The target is a dinitrogenase iron-molybdenum cofactor biosynthesis protein from Desulfolutivibrio. The site spans two strands, the loop between them and a neighbouring helical stretch, and the binder is a nanobody.

Target sequence: MNEKTPVAPRPCLVCLACYEDRLASLLETAASLRLYRVADGRAIFAGECLMPGEGLPGLPGALRRAGVNRLVCGGATCRCVEMFLAAGIRMDPWIAGQVDEVLEAVVHDRVAALRAPGICPRRAAGGRGGRGRQ

Starting nanobody: DVQLVESGGGLVQAGGSLRLSCAASGFTFSSAVMYWGRQAPGKGREWVSDIKPGDGSTYYASSVKGRFTISRDNAKNTLYLQMNNLKPEDTALYYCVKRETGRYSSLEFVWGQGTQVTVSS

The two are predicted to dock like this:
């Protein structure tokens, strides 16, 4: 919208897919979906969200209903990532770390530094097929 | 009460150096993650550098890496930022910042009042 200077990030509700005090290795294995309100350089715990009974296919809807703007998680397939993007949720998959480390990275806009190997491959080339989709 | 008082700012020519200091009180300084942040005219706040307690590991924004050095003196409860090879784009209000951690690893930050650094060409 109309932002003055400084150019601060908009307030958003970020979901971390956790197992105990760290991000779960795989999104589908998360034991806790922790919500944090990120604004003004802070990340304040705002509650938990349960995995829907139908699992990952129901999760984008559940996060949307909770007002979640962004999901930070461990491993996820390219198809899963596309599913969340289609629902209007920014997704940072293949992230590893302790919750406090991840939240600090979110606040400082350096989540990419916590990225683990295993990014889904893709090629965006006009007329040239790459490795294809998953 | 947490107090963070920055000093050492001023006017310097490009290529010059300055050392900023932050006097801290009201908390156990040696156990805190400390930061330098800055805000250039007409821009948002930007993280410059941080230093962890314990092993003292550090992080630098790419724009200042190799030119700025963060350090701490736990005996004096003082955080430092040595700024070398200053450029006009480093002109900003520089803030000392303390991380606070709450329930479920919630993150909050206490910002000082800032010290002005102006780099002329």
């Amino acid at each position: 919208m109309n932002e003055k200077t400084p150019v601060a990030p908009r307030p958003c509700l970020v979901c971390l897919a956790c197992y105990e005090d760290r991000l779960a290795s795989l999104l589908e294995t998360a034991a806790s979906l922790r919500l944090y309100r990120v604004a003004d350089g802070r990340a304040i715990f705002a509650g938990e969200c349960l995995m829907p009974g139908e699992g990952l296919p129901g999760l984008p809807g559940a996060l949307r209903r909770a007002g979640v703007n962004r999901l930070v998680c461990g491993g996820a397939t390219c198809r899963c990532v596309e599913m969340f993007l289609a629902a209007g949720i920014r997704m940072d998959p293949w992230i590893a770390g302790q919750v406090d480390e991840v939240l600090e990275a979110v606040v400082h806009d350096r989540v990419a530094a916590l990225r683990a190997p295993g990014i889904c491959p893709r090629r965006a080339a006009g007329g040239r097929g790459g490795r294809g989709r998953q | 009460d947490v107090q963070l008082v920055e000093s050492g700012g001023g006017l310097v020519q490009a290529g010059g150096s300055l050392r900023l200091s932050c006097a801290a009180s009201g908390f156990t300084f040696s156990s805190a993650v400390m930061y330098w942040g800055r805000q250039a005219p007409g821009k948002g706040r930007e993280w410059v550098s941080d230093i962890k307690p314990g092993d003292g590991s550090t992080y630098y924004a790419s724009s200042v890496k190799g030119r700025f050095t963060i350090s701490r003196d736990n005996a004096k409860n003082t955080l430092y930022l040595q700024m070398n090879n200053l450029k006009p784009e480093d002109t900003a209000l520089y803030y000392c910042v303390k991380r606070e951690t709450g329930r479920y690893s919630s993150l909050e930050f206490v910002w000082g009042q800032g010290t002005q650094v102006t780099v002329s060409s």

Every structure and binding outcome here is a model's prediction, and none is measured. Numbering runs sequentially along each chain, without an antibody scheme.

At the start, the binder's CDR3 loop lies along target strand residues Arg42 to Phe45 and reaches the helix at Val99 to Glu104. Binder Tyr35, Trp47, Asp50 and Tyr59 meet a patch formed by target Glu104, His108 and Arg110. Each candidate is built on the best design so far, the incumbent, and compared with it.

What happens when the binder takes Asp50→Asn, Tyr59→Arg and Ser105→Thr together? It is predicted to bind worse, with no reliable pose. Asp50 has a salt bridge to target Arg110 and Tyr59 rests against that arginine, so removing an acid and adding a base may be unwelcome. The swap at 105, beside target Val99 and Asp100, could also contribute.

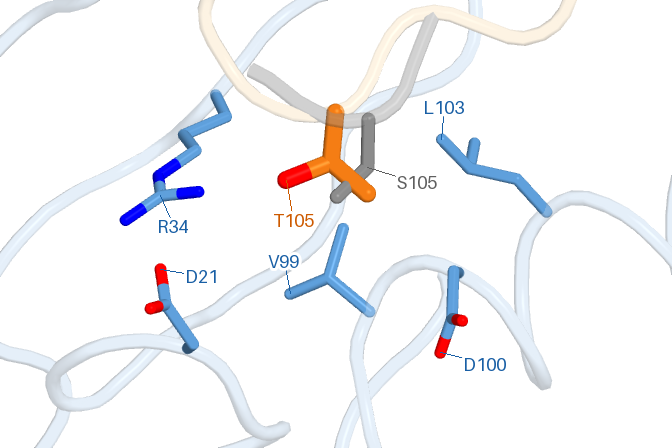
Ser105→Thr is shown near target Val99 and Asp100, with the old side chain gray, the new one orange and target residues blue. Dashes in these pictures mark polar contacts in a single prediction; some don't hold up in repeat predictions, and the text doesn't count them.

How does Tyr104→Glu fare alone? Predicted binding is worse. This CDR3 tyrosine lies against target Phe45 and makes a backbone hydrogen bond to target Tyr36. The model cannot place the candidate with confidence, but a charged carboxylate is probably a poor substitute for a ring here.

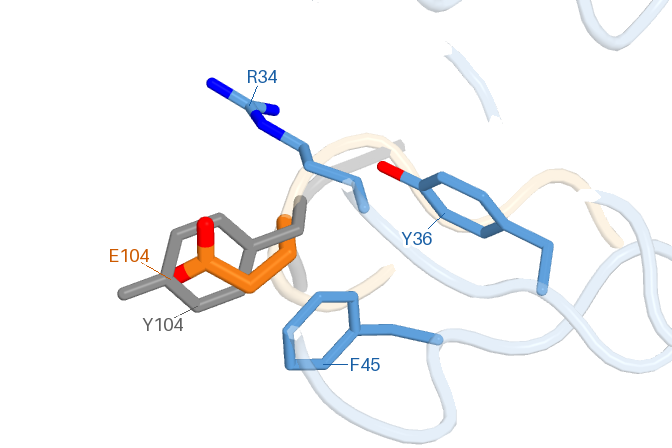
Tyr104→Glu is shown with target Arg34, Tyr36 and Phe45.

What of Tyr59→Asp with Ser106→Trp? The pair is predicted to bind worse, and its pose is uncertain. Ser106 fits against target Ile44 and hydrogen-bonds to the Phe45 backbone, a role for which tryptophan may be too bulky. Losing the tyrosine ring beside target Arg110 is another possible cost.

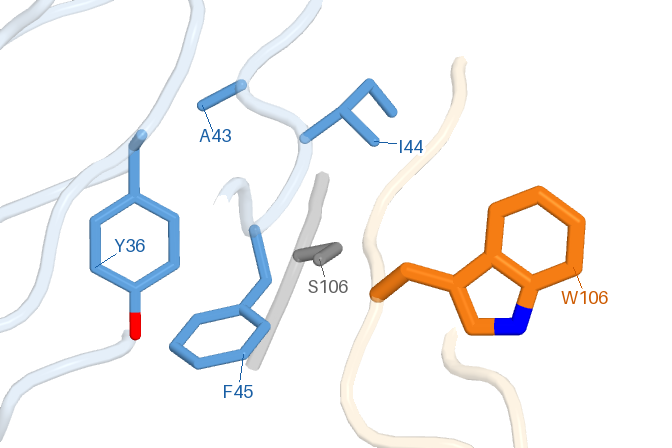
Ser106→Trp is laid onto the incumbent's pose beside target Ala43, Ile44 and Phe45.

Where do Ser57→Arg, Glu108→Asp and Phe109→Leu lead? This candidate is predicted to bind better and becomes the incumbent. The shorter Asp108 stays against target Ile44 and forms a salt bridge with Arg42. Leu109 keeps target Gly41 but gives up Val107 and His108, while position 57 has no steady contact before or after. Binder Lys52 and Arg99 gain salt bridges to target Glu104 and Asp100, respectively. Better charge pairing is a plausible cause, though no single swap can claim it.

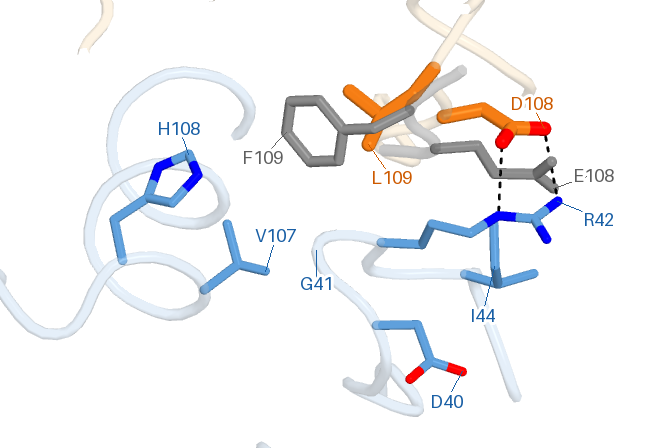
Phe109→Leu and Glu108→Asp are shown with target Gly41, Arg42, Ile44, Val107 and His108.

And if CDR2 takes Asp50→Gly and Tyr59→Met? The prediction is far worse binding, without a dependable pose. Glycine removes an acid sitting close to target Glu104, but also the salt bridge to Arg110, while methionine replaces the ring against that arginine. Those contacts seem to outweigh any relief from repulsion.

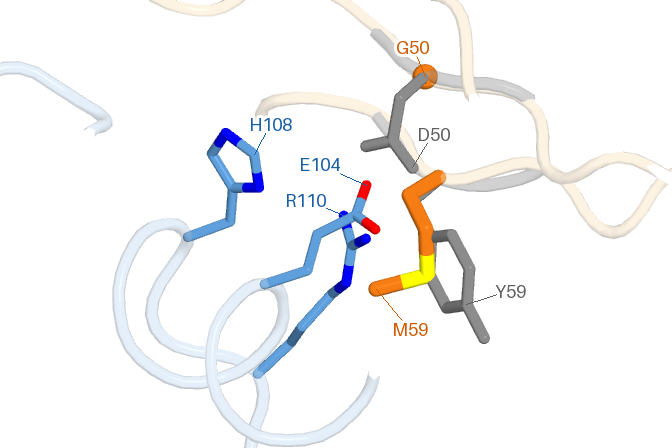
Asp50→Gly and Tyr59→Met are overlaid on the incumbent's pose near target Glu104, His108 and Arg110.

What follows from Tyr104→Gly, Ser105→Arg and Leu107→Ile? The candidate is predicted to bind far worse, and its placement is unclear. Glycine removes the ring against target Phe45, arginine may crowd Val99 and Asp100, and isoleucine reshapes the side chain beside target Glu104. Their effects cannot be separated here.

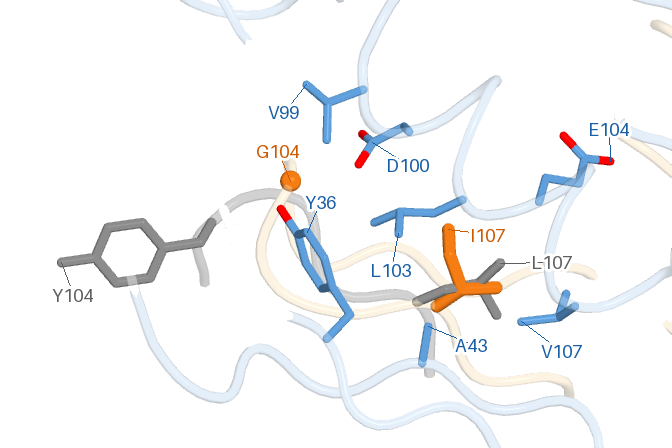
Leu107→Ile and Tyr104→Gly are shown with target Tyr36, Ala43, Leu103 and Glu104.

What does Ser105→Gly do by itself? Binding is predicted to be better, and the swap is kept. Serine presses on target Val99 and Asp100, whereas glycine only grazes them and Leu103. Binder Leu109 gains contact with target Arg42, although binder Arg99 loses a hydrogen bond to the Asp100 backbone. Extra room or backbone freedom may let the loop settle more comfortably.

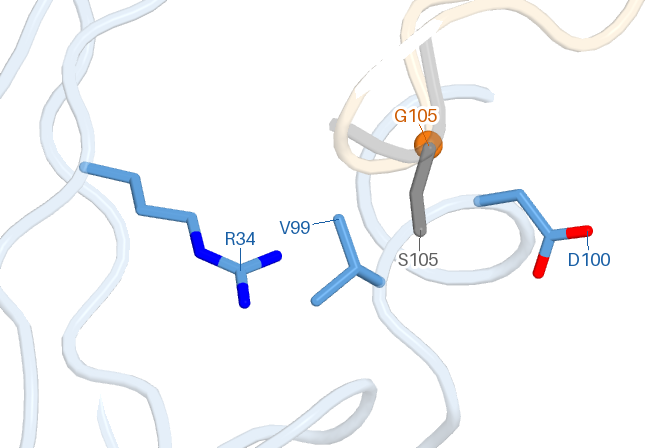
Ser105→Gly is shown with target Arg34, Val99 and Asp100.

How is Leu109→Arg received? It is predicted to bind worse. Leucine touches target Gly41 and Arg42, while arginine keeps Gly41, adds a hydrogen bond to its backbone and leaves Arg42. Binder Asp50 also gains a hydrogen bond to target His108. A positive charge near Arg42 may cost more than these bonds return.

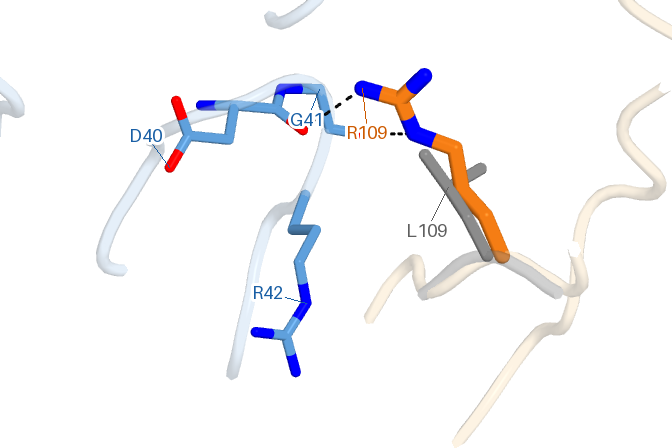
Leu109→Arg is shown beside target Asp40, Gly41 and Arg42.

What about Leu107→Ile together with Leu109→Val? The model predicts better binding, so both are carried forward. Ile107 preserves the backbone pairing with target Ala43, and its side chain shifts from target Glu104 to Asp100 and Leu103. Val109 keeps target Arg42 and releases Gly41, and binder Trp47 now reaches target Arg110. Both new residues are beta-branched, which may suit a segment running alongside a strand.

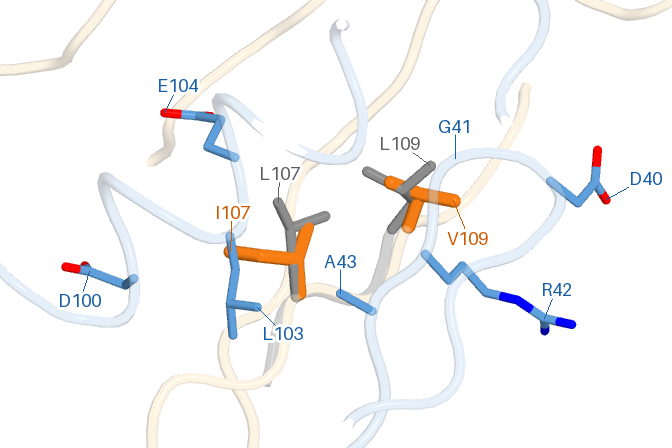
Leu107→Ile and Leu109→Val are shown with target Arg42, Ala43, Asp100 and Leu103.

How do Arg103→Phe and Gly105→Tyr compare with this incumbent? They are predicted to bind far worse, with no trustworthy pose. Arg103 only brushes target Phe45, and Gly105 skims the helix. A ring at 105 may not fit, although the swap at 103 could share the blame.

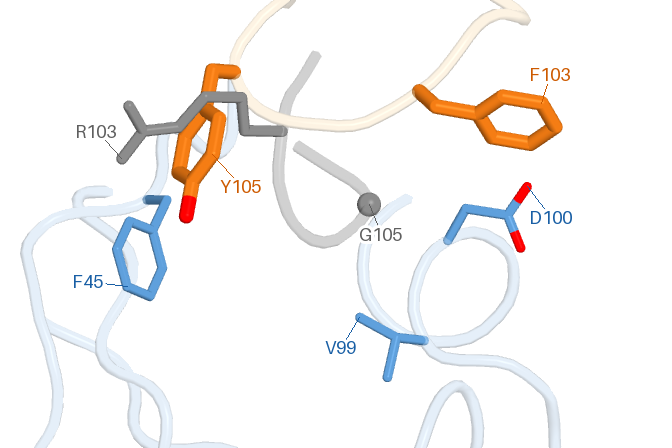
Gly105→Tyr and Arg103→Phe are laid onto the incumbent's pose near target Phe45, Val99 and Asp100.

What, then, of Gly105→Val alone? Again the predicted binding is far worse. No reliable pose shows the new contacts, but glycine outranks serine and valine falls well behind, suggesting that the loop passes too close to target Val99 and Asp100 for a branched side chain.

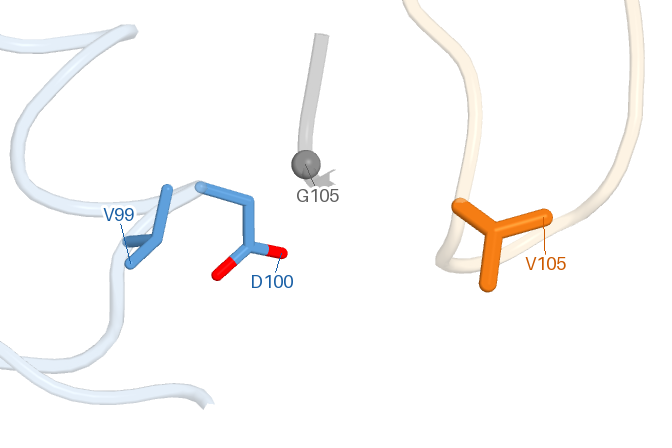
Gly105→Val is overlaid on the incumbent's pose beside target Val99 and Asp100.

What comes of Tyr104→Phe? Predicted binding is about the same, and the incumbent keeps its tyrosine. Phenylalanine retains the contact with target Phe45 and the backbone hydrogen bond to Tyr36, losing the touch on Arg34. The hydroxyl therefore appears dispensable.

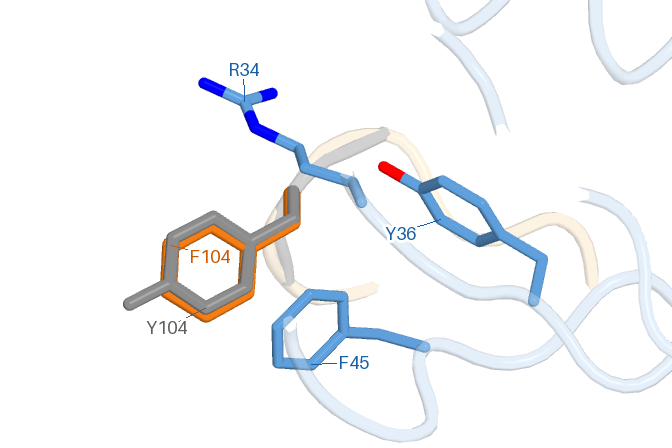
Tyr104→Phe is shown with target Arg34, Tyr36 and Phe45.

Where do Tyr104→Arg, Ile107→Leu and Asp108→Glu leave the binder? It is predicted to bind worse, despite salt bridges from Arg104 to target Glu48 and from Glu108 to target Arg42. Leu107 lies against target Ala43 and the helix. However, Arg104 approaches the like charge of target Arg34, and binder Trp47 loses target Arg110. These may offset the gains, though the contacts do not settle the matter.

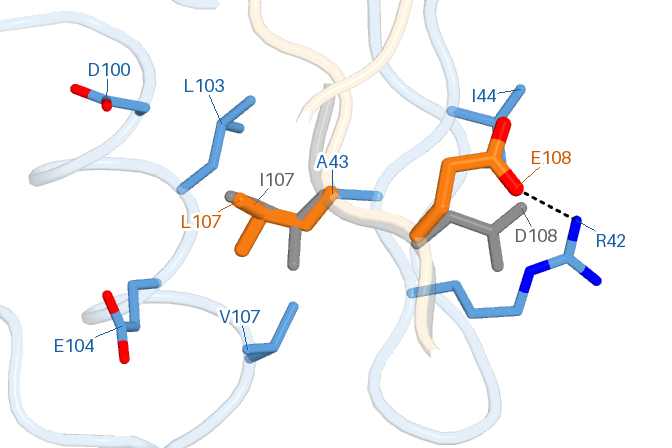
Ile107→Leu and Asp108→Glu are shown with target Arg42, Ala43, Ile44 and Leu103.

What is the effect of Ile107→Lys? The candidate is predicted to bind far worse and cannot be placed confidently. Isoleucine tucks against target Asp100 and Leu103 while its backbone pairs with Ala43. Despite the nearby acids, this spot seems to call for compact nonpolar bulk.

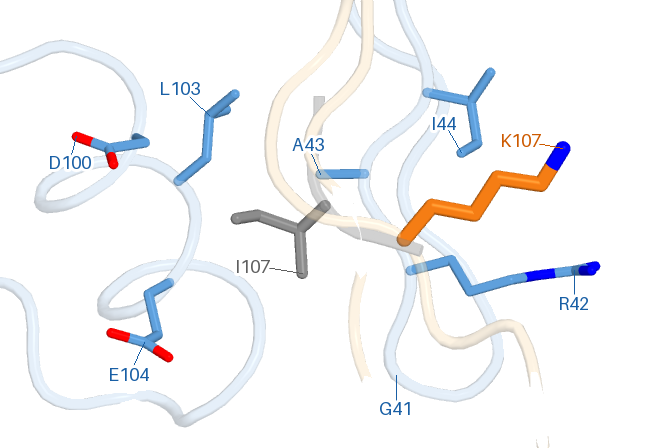
Ile107→Lys is laid onto the incumbent's pose among target Ala43, Asp100, Leu103 and Glu104.

How do Lys52→Glu, Tyr59→Lys and Asp108→Glu turn out? Far worse binding is predicted. Position 52 trades a salt bridge with target Glu104 for a like-charge encounter, and Lys59 stays against target Arg110 but brings a positive charge. Glu108 keeps target Ile44 and loses Arg42, while binder Tyr35 loses its hydrogen bond to target Glu104. Repulsion at CDR2 is a likely contributor.

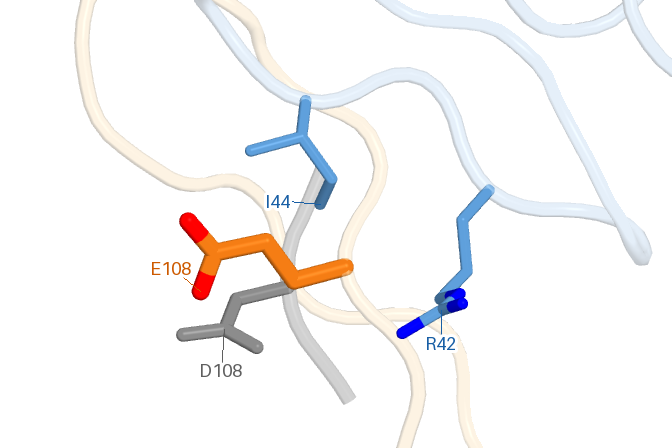
Asp108→Glu is shown with target Arg42 and Ile44.

What happens with Asp50→Asn, Gly105→Lys and Ile107→Arg? This candidate is predicted to bind far worse, its pose unresolved. It gives up the charge that pairs with target Arg110 and puts long cations beside the target helix, where the single swaps suggest little tolerance for bulk at 105 or positive charge at 107.

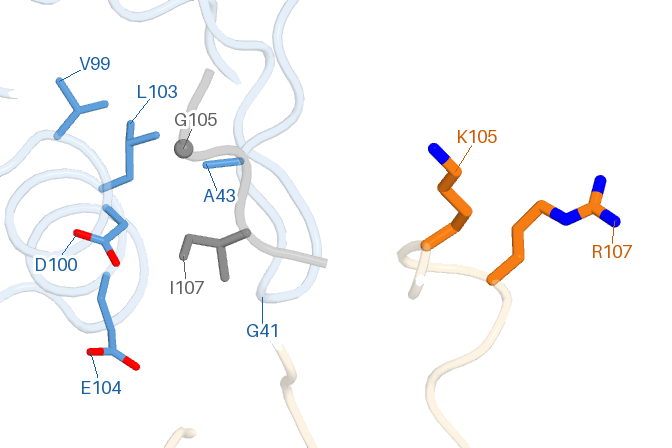
Ile107→Arg and Gly105→Lys are overlaid on the incumbent's pose near target Ala43, Val99, Asp100 and Leu103.

The best design overall carries Ser57→Arg, Ser105→Gly, Leu107→Ile, Glu108→Asp and Phe109→Val. It is predicted to bind far better than the start, with moderate confidence in the modelled interface.

Final nanobody: DVQLVESGGGLVQAGGSLRLSCAASGFTFSSAVMYWGRQAPGKGREWVSDIKPGDGRTYYASSVKGRFTISRDNAKNTLYLQMNNLKPEDTALYYCVKRETGRYGSIDVVWGQGTQVTVSS

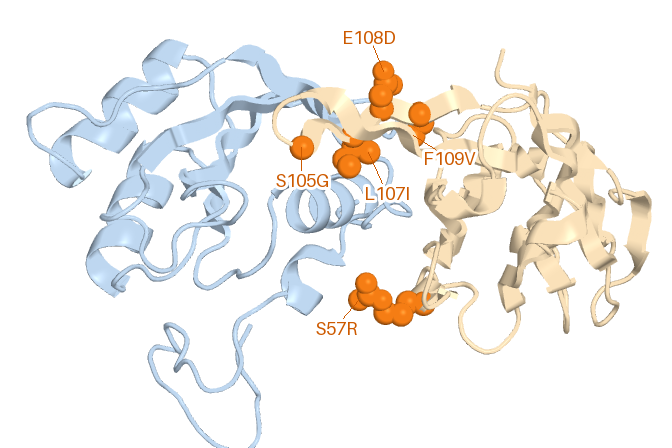
The final complex is shown with the target pale blue, the binder pale orange and the side chains that differ from the start as orange spheres.

So what does this target want? The predictions favor a CDR3 that follows the target strand, with hydrogen bonds from binder positions 104, 106 and 107 to target Tyr36, Phe45 and Ala43. Single swaps support an aromatic ring at binder position 104, glycine at 105 and nonpolar side chains at 107 and 109. Support for Ser106, Asp108 and the particular pairing of Ile107 with Val109 comes only from combined swaps.

Along the helix, the favored binder matches charges: its Lys52 and Arg99 meet target Glu104, Arg99 also meets Asp100, and its Asp50 meets target Arg110, with the rings of binder Tyr35, Trp47 and Tyr59 alongside. The predictions argue against bulk at binder position 105, an acid at 104, positive charge at 107 or 109, and combinations that upset the charge pairing of CDR2.